Mutating a nanobody against a bacterial D-hexose-6-phosphate mutarotase

The target was D-hexose-6-phosphate mutarotase from a Betaproteobacteria bacterium, in a sequence that may cover only one domain. The site combined strand residues, including L4, T6, P13, I15 and L90 to E92, with loop residues such as N2, Y29 and V87.

Target sequence: MNGLATIDFHGLPAIQIRAPDGACAIVTYHGAHIVSWIPAGGAEWIYLSEHSQFATAAPIRGGVPVVFPQFATYGPLPHHGILRTRVWRLVEGKVHNGRARVDFRSEDCDETRDVWPHGFGVELAVEVAGNHLEIAMQV

Starting nanobody: QVQLAESGGGLVQPGGSLRLSCSASGGTFDIFLMGWYRQAPGKQRELVASIVDPKEPITNYADSVKGRFTISRDNVEKRVYLEMNNLKPEDTAVYYCNAYSQSGQYWGQGTQVTVSS

Modelled complex:
């Protein structure tokens, strides 16, 4: 499990993933939100607002959020939906073939069905190596 | 709702050892991340050690405790442990158990560890 560590990021737990070549990303469990991306041999690529609240009930400003099931205010739900302010479960983390990868999952529960009365299972994979950051979402 | 209870704190001499235990109880829950934080007087709370999900545990340690502290987890008993060896006066703090599930973040009430001759 080289290259994976749970760290404290401004009071939120986050997973840091690091490929053998030094490429690195930080993803908060809160919202499965990518808050840092540094390519191998490079510098920080992600901007975060100085006004971001780092709390489990508030969205992180900047970085790469998960937007589901609603984009912006185009619907009856909160801005950008409901998943970016919820904690995601880490399903798996690994370093394989020179790449560092984590898989997250978020599922419906009583709380989500109170505001959006549908079942769902969303998986998010984040993978880094070299100058690559790869993000895959499956609904 | 999840409730966390710490035990095992106390007074110990420098170079000594302690084992902290934290048990989780409450309704249904899916805790995937547990850890230990500490707060010394006049300082901010800091992460000491963390452990994630049982398939292949991912552990992390503060640099100040690497090689001296070991975190472990018993998923059957819903417990997390912190084995603290070669304790130093700088380790004196209130130690808090922490847990995360999809329903939120949970904290214990803390247990005092005092390292003094």
């Amino acid at each position: 499990m080289n290259g994976l560590a749970t760290i404290d990021f401004h009071g939120l737990p986050a997973i840091q993933i690091r490929a053998p070549d030094g490429a690195c990303a930080i993803v908060t469990y809160h919202g499965a939100h990518i808050v840092s991306w540094i390519p191998a041999g490079g510098a920080e690529w992600i901007y975060l607002s100085e006004h971001s609240q780092f709390a489990t009930a508030a969205p992180i400003r900047g970085g790469v959020p998960v937007v589901f099931p609603q984009f912006a205010t185009y619907g009856p739900l909160p801005h950008h939906g409901i998943l970016r302010t919820r904690v995601w479960r880490l399903v798996e983390g690994k370093v394989h073939n020179g790449r560092a990868r984590v898989d997250f999952r978020s599922e419906d529960c009583d709380e989500t069905r109170d505001v959006w009365p549908h079942g769902f299972g969303v998986e998010l994979a984040v993978e880094v190596a070299g100058n690559h950051l790869e993000i895959a979402m499956q609904v | 709702q999840v409730q966390l209870a710490e035990s095992g704190g106390g007074l110990v001499q420098p170079g000594g050892s302690l084992r902290l235990s934290c048990s989780a109880s409450g309704g249904t829950f899916d805790i995937f991340l547990m850890g230990w934080y500490r707060q010394a007087p006049g300082k901010q709370r800091e992460l000491v050690a963390s452990i994630v999900d049982p398939k292949e545990p991912i552990t992390n340690y503060a640099d100040s405790v690497k090689g001296r502290f070991t975190i472990s987890r018993d998923n059957v008993e819903k417990r997390v442990y912190l084995e603290m060896n070669n304790l130093k006066p700088e380790d004196t703090a209130v130690y808090y158990c922490n847990a995360y599930s999809q329903s939120g973040q949970y904290w214990g009430q803390g247990t005092q560890v005092t390292v003094s001759s």

Every structure and binding effect described here was predicted by computation, not measured. Numbering runs sequentially along each chain, without an antibody scheme. All mutations were in the nanobody, and each mutant was built on and compared with the baseline, the best design up to that point.

Mutant 1. Y100→W's smaller relative, Y100→F, was paired with Q102→G in CDR3. Y100 had rested on target P13 and V87, and Q102 had hydrogen-bonded to the backbone of target E107. With this pair, the predicted affinity rose, making it the baseline. The nanobody shifted, F100 kept P13, and G102 only grazed target V87. In CDR2, P54 reached target L90 and I58 reached target I15, while CDR1 gave up some contacts. Trimming CDR3 may have allowed better seating, though neither mutation could be credited alone.

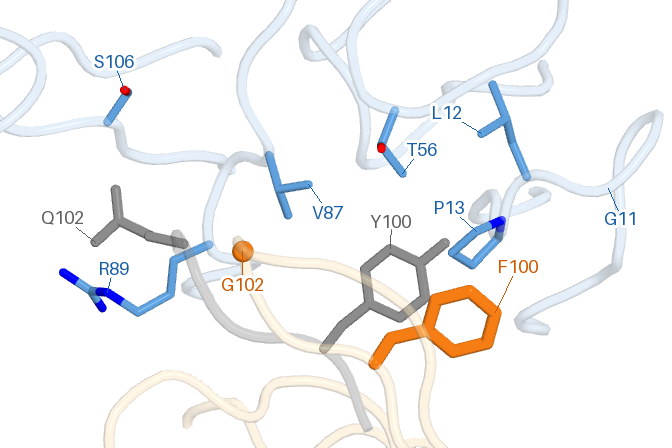
Y100→F + Q102→G near target P13, T56 and V87, with old side chains gray, new ones orange and target residues blue. Here and below, any dashes link polar atoms that lie close in one sampled model; the text goes by what most predictions agree on, which may be fewer bonds.

Mutant 2. S50→E + F100→L changed a CDR2 serine that brushed target T6 and the ring lying on target P13. With these engineered in, the target was predicted to find the nanobody a far looser partner. No reliable binding arrangement emerged. Glutamate may have been too long or too charged beside T6, or leucine a poor substitute for a flat ring.

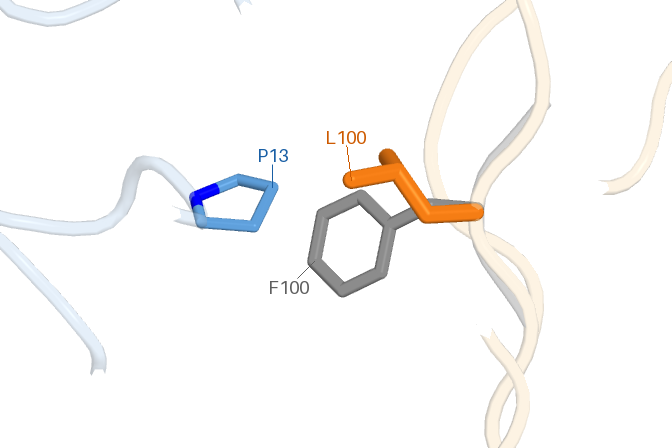
F100→L beside target P13, laid onto the baseline pose.

Mutant 3. I58→D + F100→T replaced the side chains covering target L4 and I15, and target P13, respectively. The modelled interaction lost much of its strength against the baseline. The nanobody could not be placed with confidence. Both mutations put small polar groups against nonpolar surface, which probably sacrificed hydrophobic burial.

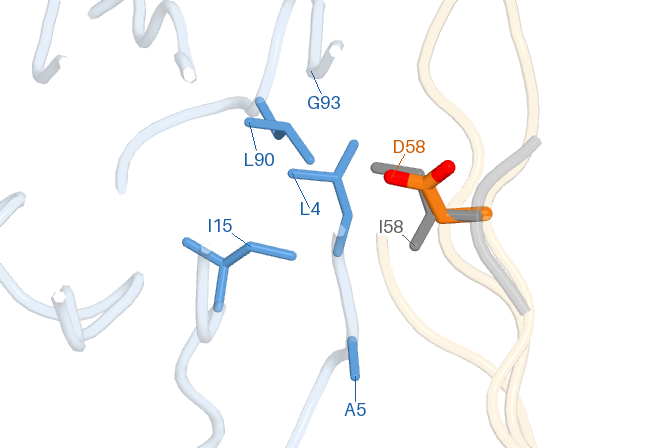
I58→D near target L4, I15 and L90, laid onto the baseline pose.

Mutant 4. L33→W + K55→S involved CDR1 and CDR2. L33 had sat against target T6 and P13, while K55 made a backbone hydrogen bond with target V91 and both packing and a salt bridge with target E92. The pair was likely a major setback, by prediction. The model offered no trustworthy complex. Tryptophan may have crowded the leucine's space, and serine could not supply lysine's positive charge.

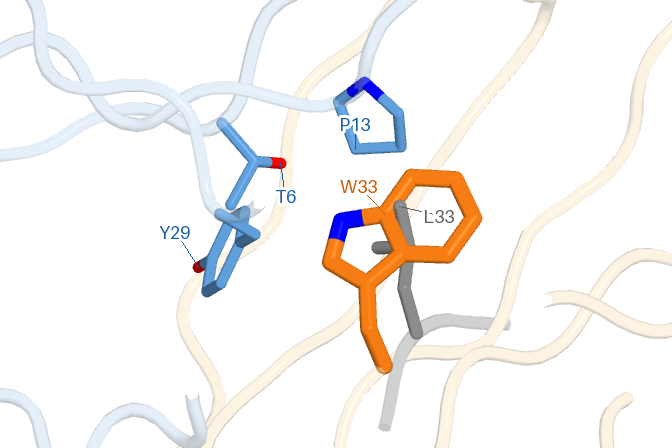
L33→W among target T6, P13 and Y29.

Mutant 5. D53→E + P54→A altered neighbors in CDR2. D53 had no lasting contact, and P54 leaned on target L90 and V91. Computed against the baseline, the outcome was positive for binding, and both mutations were carried forward. E53 skimmed target L90, A54 retained that leucine, and I58 traded target I15 for L90. Removing proline's backbone constraint may have let the loop settle, although the longer acid could also have contributed.

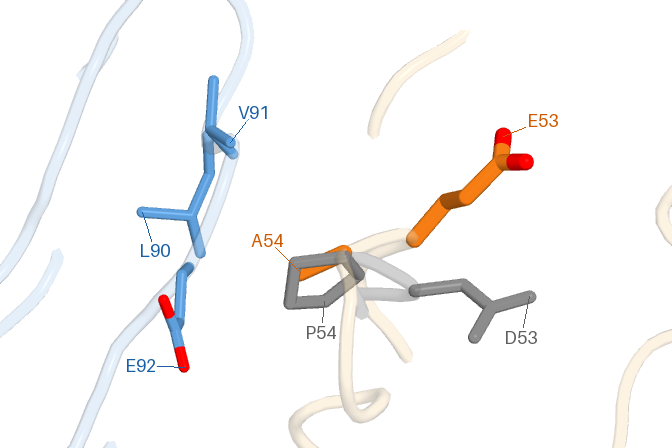
D53→E + P54→A beside target L90, V91 and E92.

Mutant 6. G102→E added an acidic side chain where glycine had only brushed target T56 and V87. The sequence containing it was predicted to bind much more loosely. The nanobody moved, E102 scarcely reached target R86 and V87, and F32 in CDR1 lost target P13. Glutamate formed no salt bridge despite the nearby arginine, suggesting that this position favored glycine's small size or flexibility.

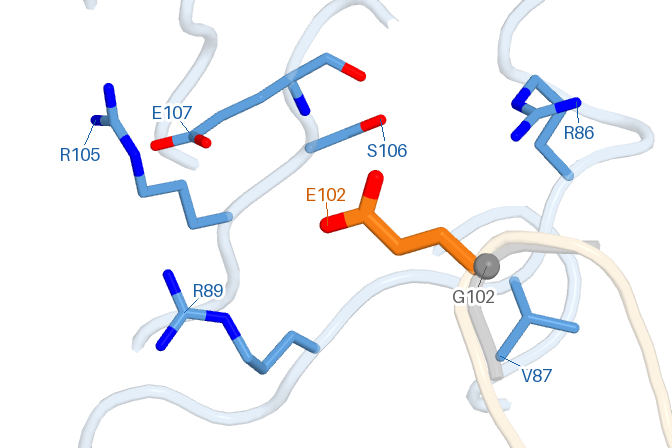
G102→E near target R86, V87 and R89, with the old binder laid onto the new pose.

Mutant 7. A54→P + G102→M restored proline where alanine touched target L90, and enlarged the glycine near target T56 and V87. With these mutations, the predicted affinity fell sharply. P54 regained target V91 and M102 settled on target V87, but V52 lost target T6 and the salt bridge from K55 to target E92 broke. The local gains apparently came at the expense of more useful CDR2 contacts.

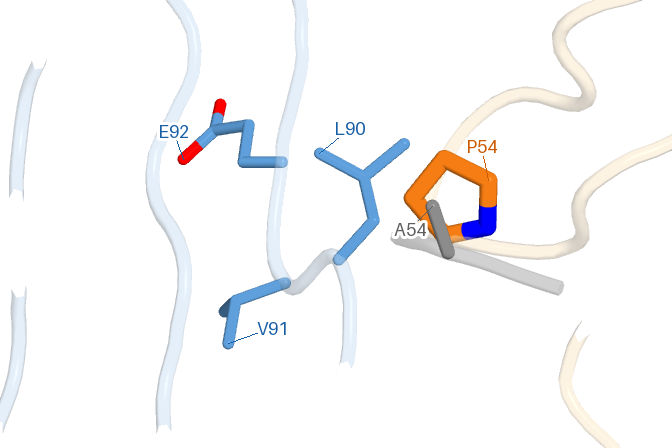
A54→P beside target L90, V91 and E92.

Mutant 8. A54→W + F100→M changed the residues resting on target L90 and P13, respectively. The target was expected to find this nanobody a much looser partner. Its placement was too uncertain for contacts to be read. Tryptophan may have been too bulky against the strand, while flexible methionine lacked a flat face to lay on proline.

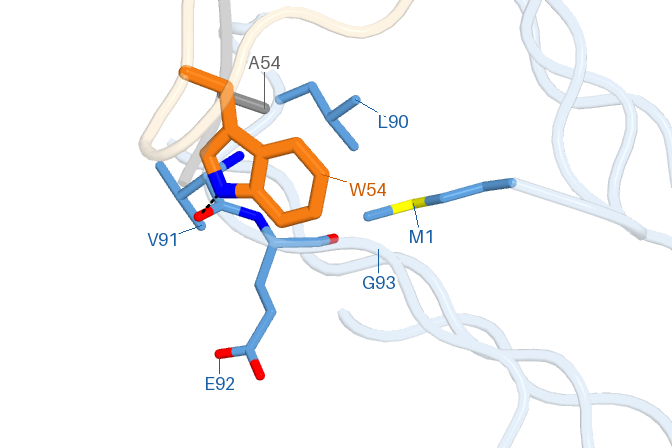
A54→W near target L90, V91, E92 and G93.

Mutant 9. A54→G + K55→E removed the methyl group on target L90 and reversed the charge of the lysine paired with target E92. The computed interaction was far weaker than the baseline's. No dependable pose was found. Facing one glutamate with another should be repulsive, and glycine may also have loosened the loop that bonded to target V91.

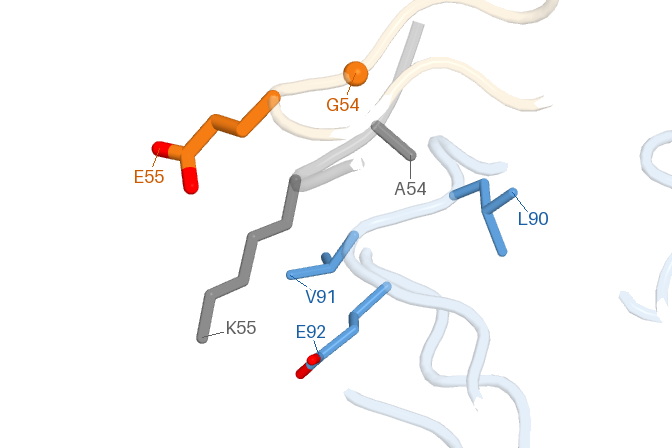
A54→G + K55→E beside target L90, V91 and E92, laid onto the baseline pose.

Mutant 10. S50→N lengthened a CDR2 residue that by then had no consistent contact with the target. The prediction made it a likely improvement, and it joined the baseline. N50 hydrogen-bonded to the backbone of target T6, and T59 gained a backbone hydrogen bond to target N2, although framework residue N60 stopped packing against T6. The neutral amide seemed to have the reach that serine lacked, without the charge of the glutamate tried earlier.

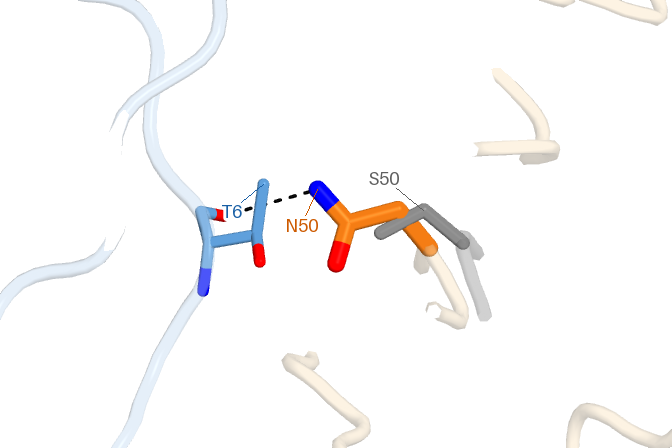
S50→N beside target T6.

Mutant 11. V52→L + G104→F enlarged a CDR2 valine nestled among target T6, Y29 and L90, and a CDR3 glycine that grazed target T56. Against the baseline, the computed outcome was strongly negative for binding. The complex could not be modelled reliably. Leucine may have overfilled a snug space, or phenylalanine may have distorted CDR3.

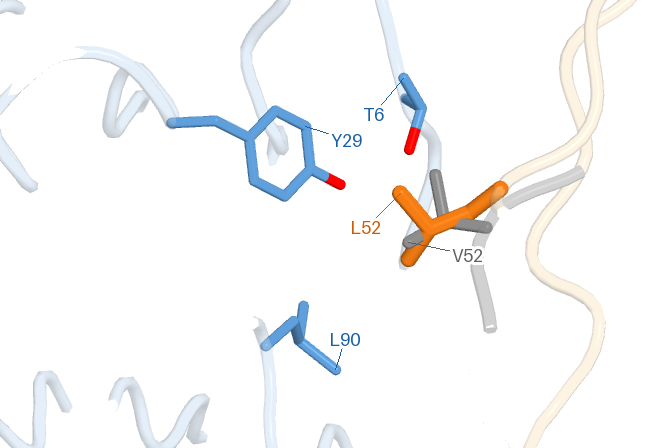
V52→L among target T6, Y29 and L90.

Mutant 12. I58→L moved the branch point of a side chain that now lay across target L4, I15 and L90. This sequence bound the target more loosely in the prediction. L58 kept L4 and L90 but missed I15, T59 lost its bond to target N2, and F32 exchanged target P13 for R89. New contacts, including a hydrogen bond from Y37 to target D8, did not compensate. Because the two isomers are similarly hydrophobic, shape was the likely difference.

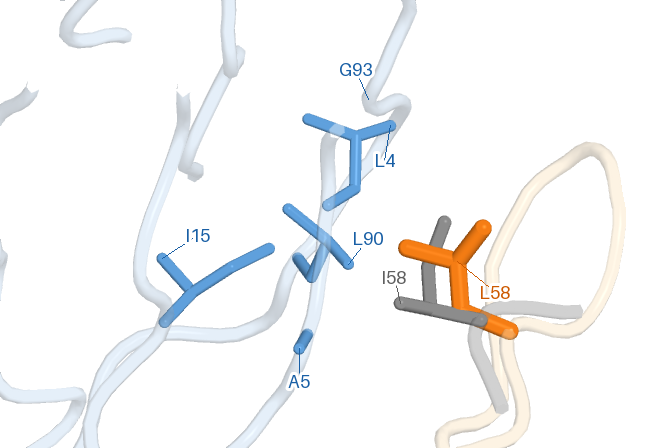
I58→L near target L4, I15 and L90.

Mutant 13. F100→W enlarged the ring on target P13. With it, the predicted affinity stayed about where it was, so F100 was retained. W100 kept P13 and extended to target L12 and H30. The position evidently had room for a larger aromatic, but touching more surface brought no clear benefit.

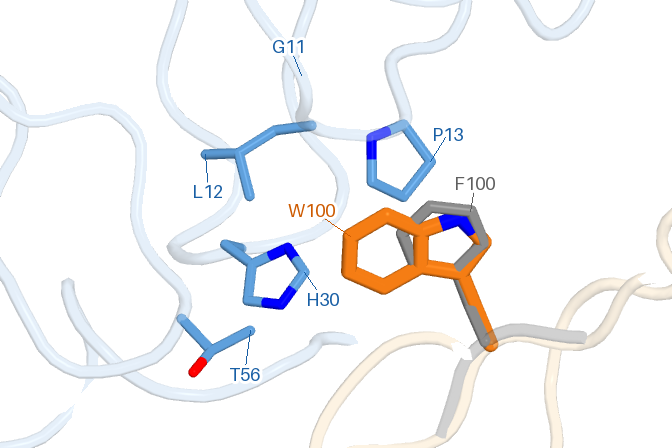
F100→W near target L12, P13 and H30.

Mutant 14. I58→T + F100→L changed the isoleucine on target L4, I15 and L90 and the phenylalanine on target P13. The target was predicted to find this a far looser partner. In a shifted pose, T58 held nothing steadily, while L100 touched target P13, Y29 and V87. Q105 also reached P13, but F32 and L33 came off it, and L33 left target T6. Threonine branches like isoleucine but is shorter and polar, so lost hydrophobic contact was a plausible cause, alongside the missing ring.

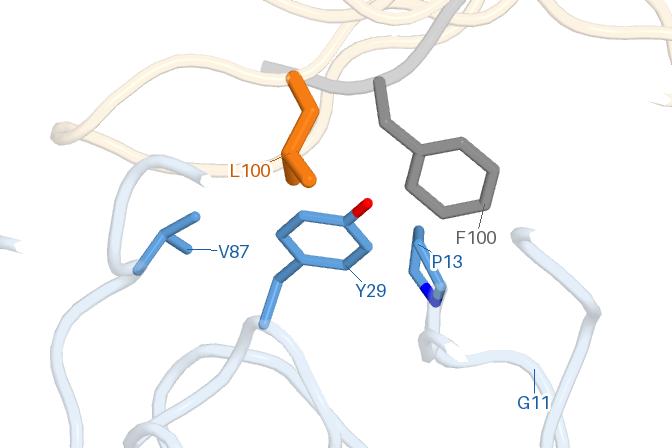
F100→L near target P13, Y29 and V87.

Mutant 15. F32→L + V52→P replaced the CDR1 ring on target P13, Y29 and V87 and the valine on target T6, Y29 and L90. The modelled interaction lost a great deal of strength. The nanobody slid, leaving L32 on target V87, W88 and R89, and P52 on L90 alone. D30 and E53 formed salt bridges with target R89, and I58 made a backbone bond to target T6, but the hydrogen bonds from N50 to T6 and from K55 to target V91 disappeared. The new interactions apparently could not replace the central fit.

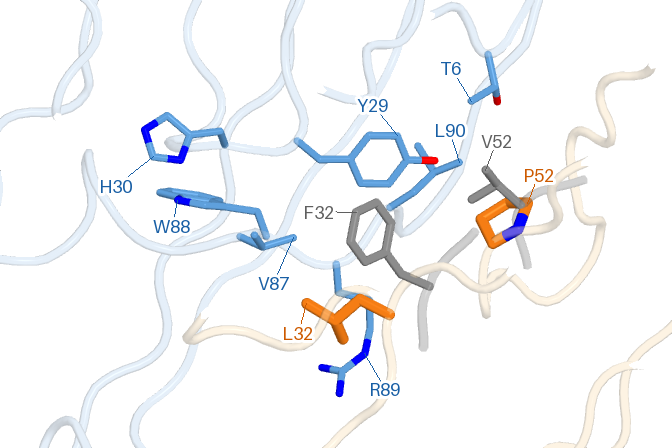
F32→L + V52→P near target T6, Y29, V87, R89 and L90.

Mutant 16. S101→D placed a charge on a CDR3 residue that only skimmed target V87. On the computed evidence, it was likely a large setback. D101 remained just as marginal, and F100 gained V87, while F32 lost target P13, V52 lost target Y29 and T59 lost target N2. The residue's own contacts did not explain the drop, so an indirect effect on the loop was possible.

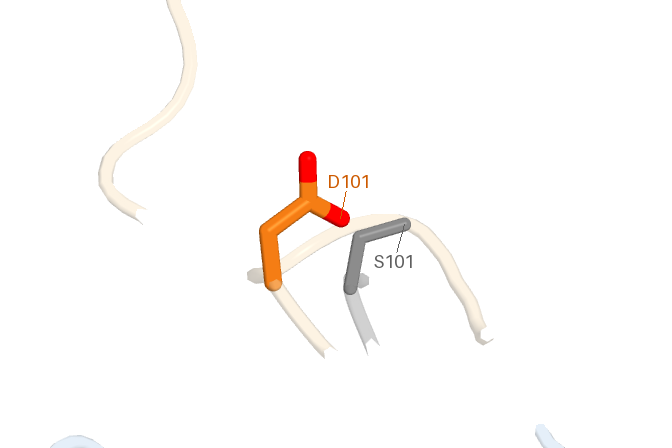
S101→D, with no target residue close enough to draw.

Mutant 17. S103→G removed a CDR3 side chain that had no stable contact with the target. The computed outcome was essentially flat for binding, and the serine stayed. Glycine made no stable contact either, consistent with a position outside the interface.

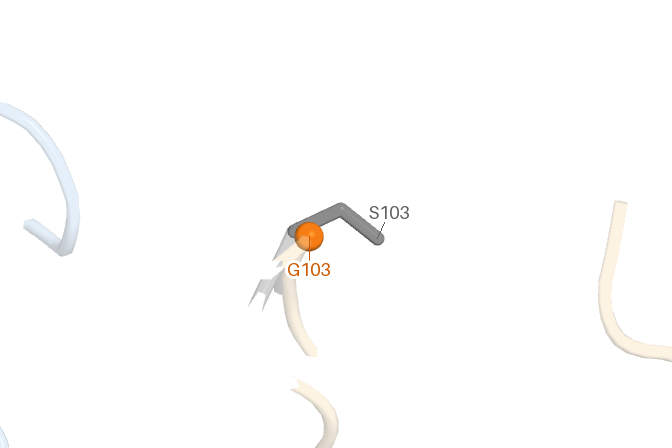
S103→G, with no target residue near enough to show.

Mutant 18. S101→Y put a large ring in place of the serine at the edge of target V87. This sequence was predicted to bind more loosely. Y101 found no steady partner. F32 moved from target P13 toward W88 and R89, L33 exchanged target T6 for Y29, and V52 lost Y29. As with aspartate, replacing the serine seemed to disturb the packing of the other loops.

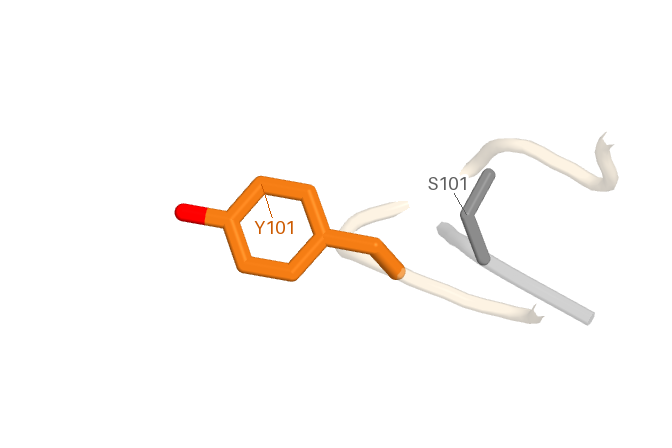
S101→Y, with no target residue within drawing range.

The best design overall was mutant 10, which carried S50→N + D53→E + P54→A + Y100→F + Q102→G. Its interface was modelled with confidence, and it was predicted to bind far better than the starting nanobody.

Final nanobody: QVQLAESGGGLVQPGGSLRLSCSASGGTFDIFLMGWYRQAPGKQRELVANIVEAKEPITNYADSVKGRFTISRDNVEKRVYLEMNNLKPEDTAVYYCNAFSGSGQYWGQGTQVTVSS

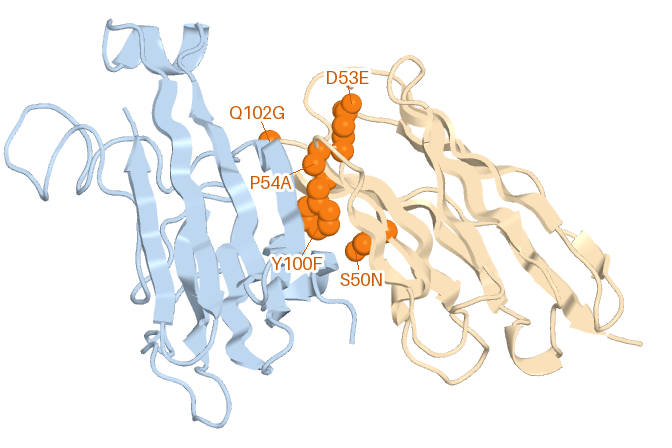
The final complex, with the target pale blue, the nanobody pale orange and side chains that differ from the start as orange spheres.

For this target, the predictions favored closely fitted hydrophobic side chains bordered by hydrogen bonds to the target's backbone. The nanobody's F32, L33 and F100 gathered around target P13, with phenylalanine and tryptophan about equally acceptable at position 100. V52, A54 and I58 covered target L90, and isoleucine suited the patch at target L4 and I15 better than leucine. The polar anchors were N50 and N60 on the backbone of target T6, T59 on target N2, and K55 on target V91 and E92.

The predictions also favored keeping the nanobody's S101 and G102 small and uncharged, while position 103 tolerated serine or glycine. They argued, less firmly because these mutations came in pairs, against extra bulk at 33, 52 and 54, polar residues at 58, loss of the rings at 32 and 100, and loss of the positive charge at 55. Contacts gained at the rim did not pay off when the central packing was disturbed.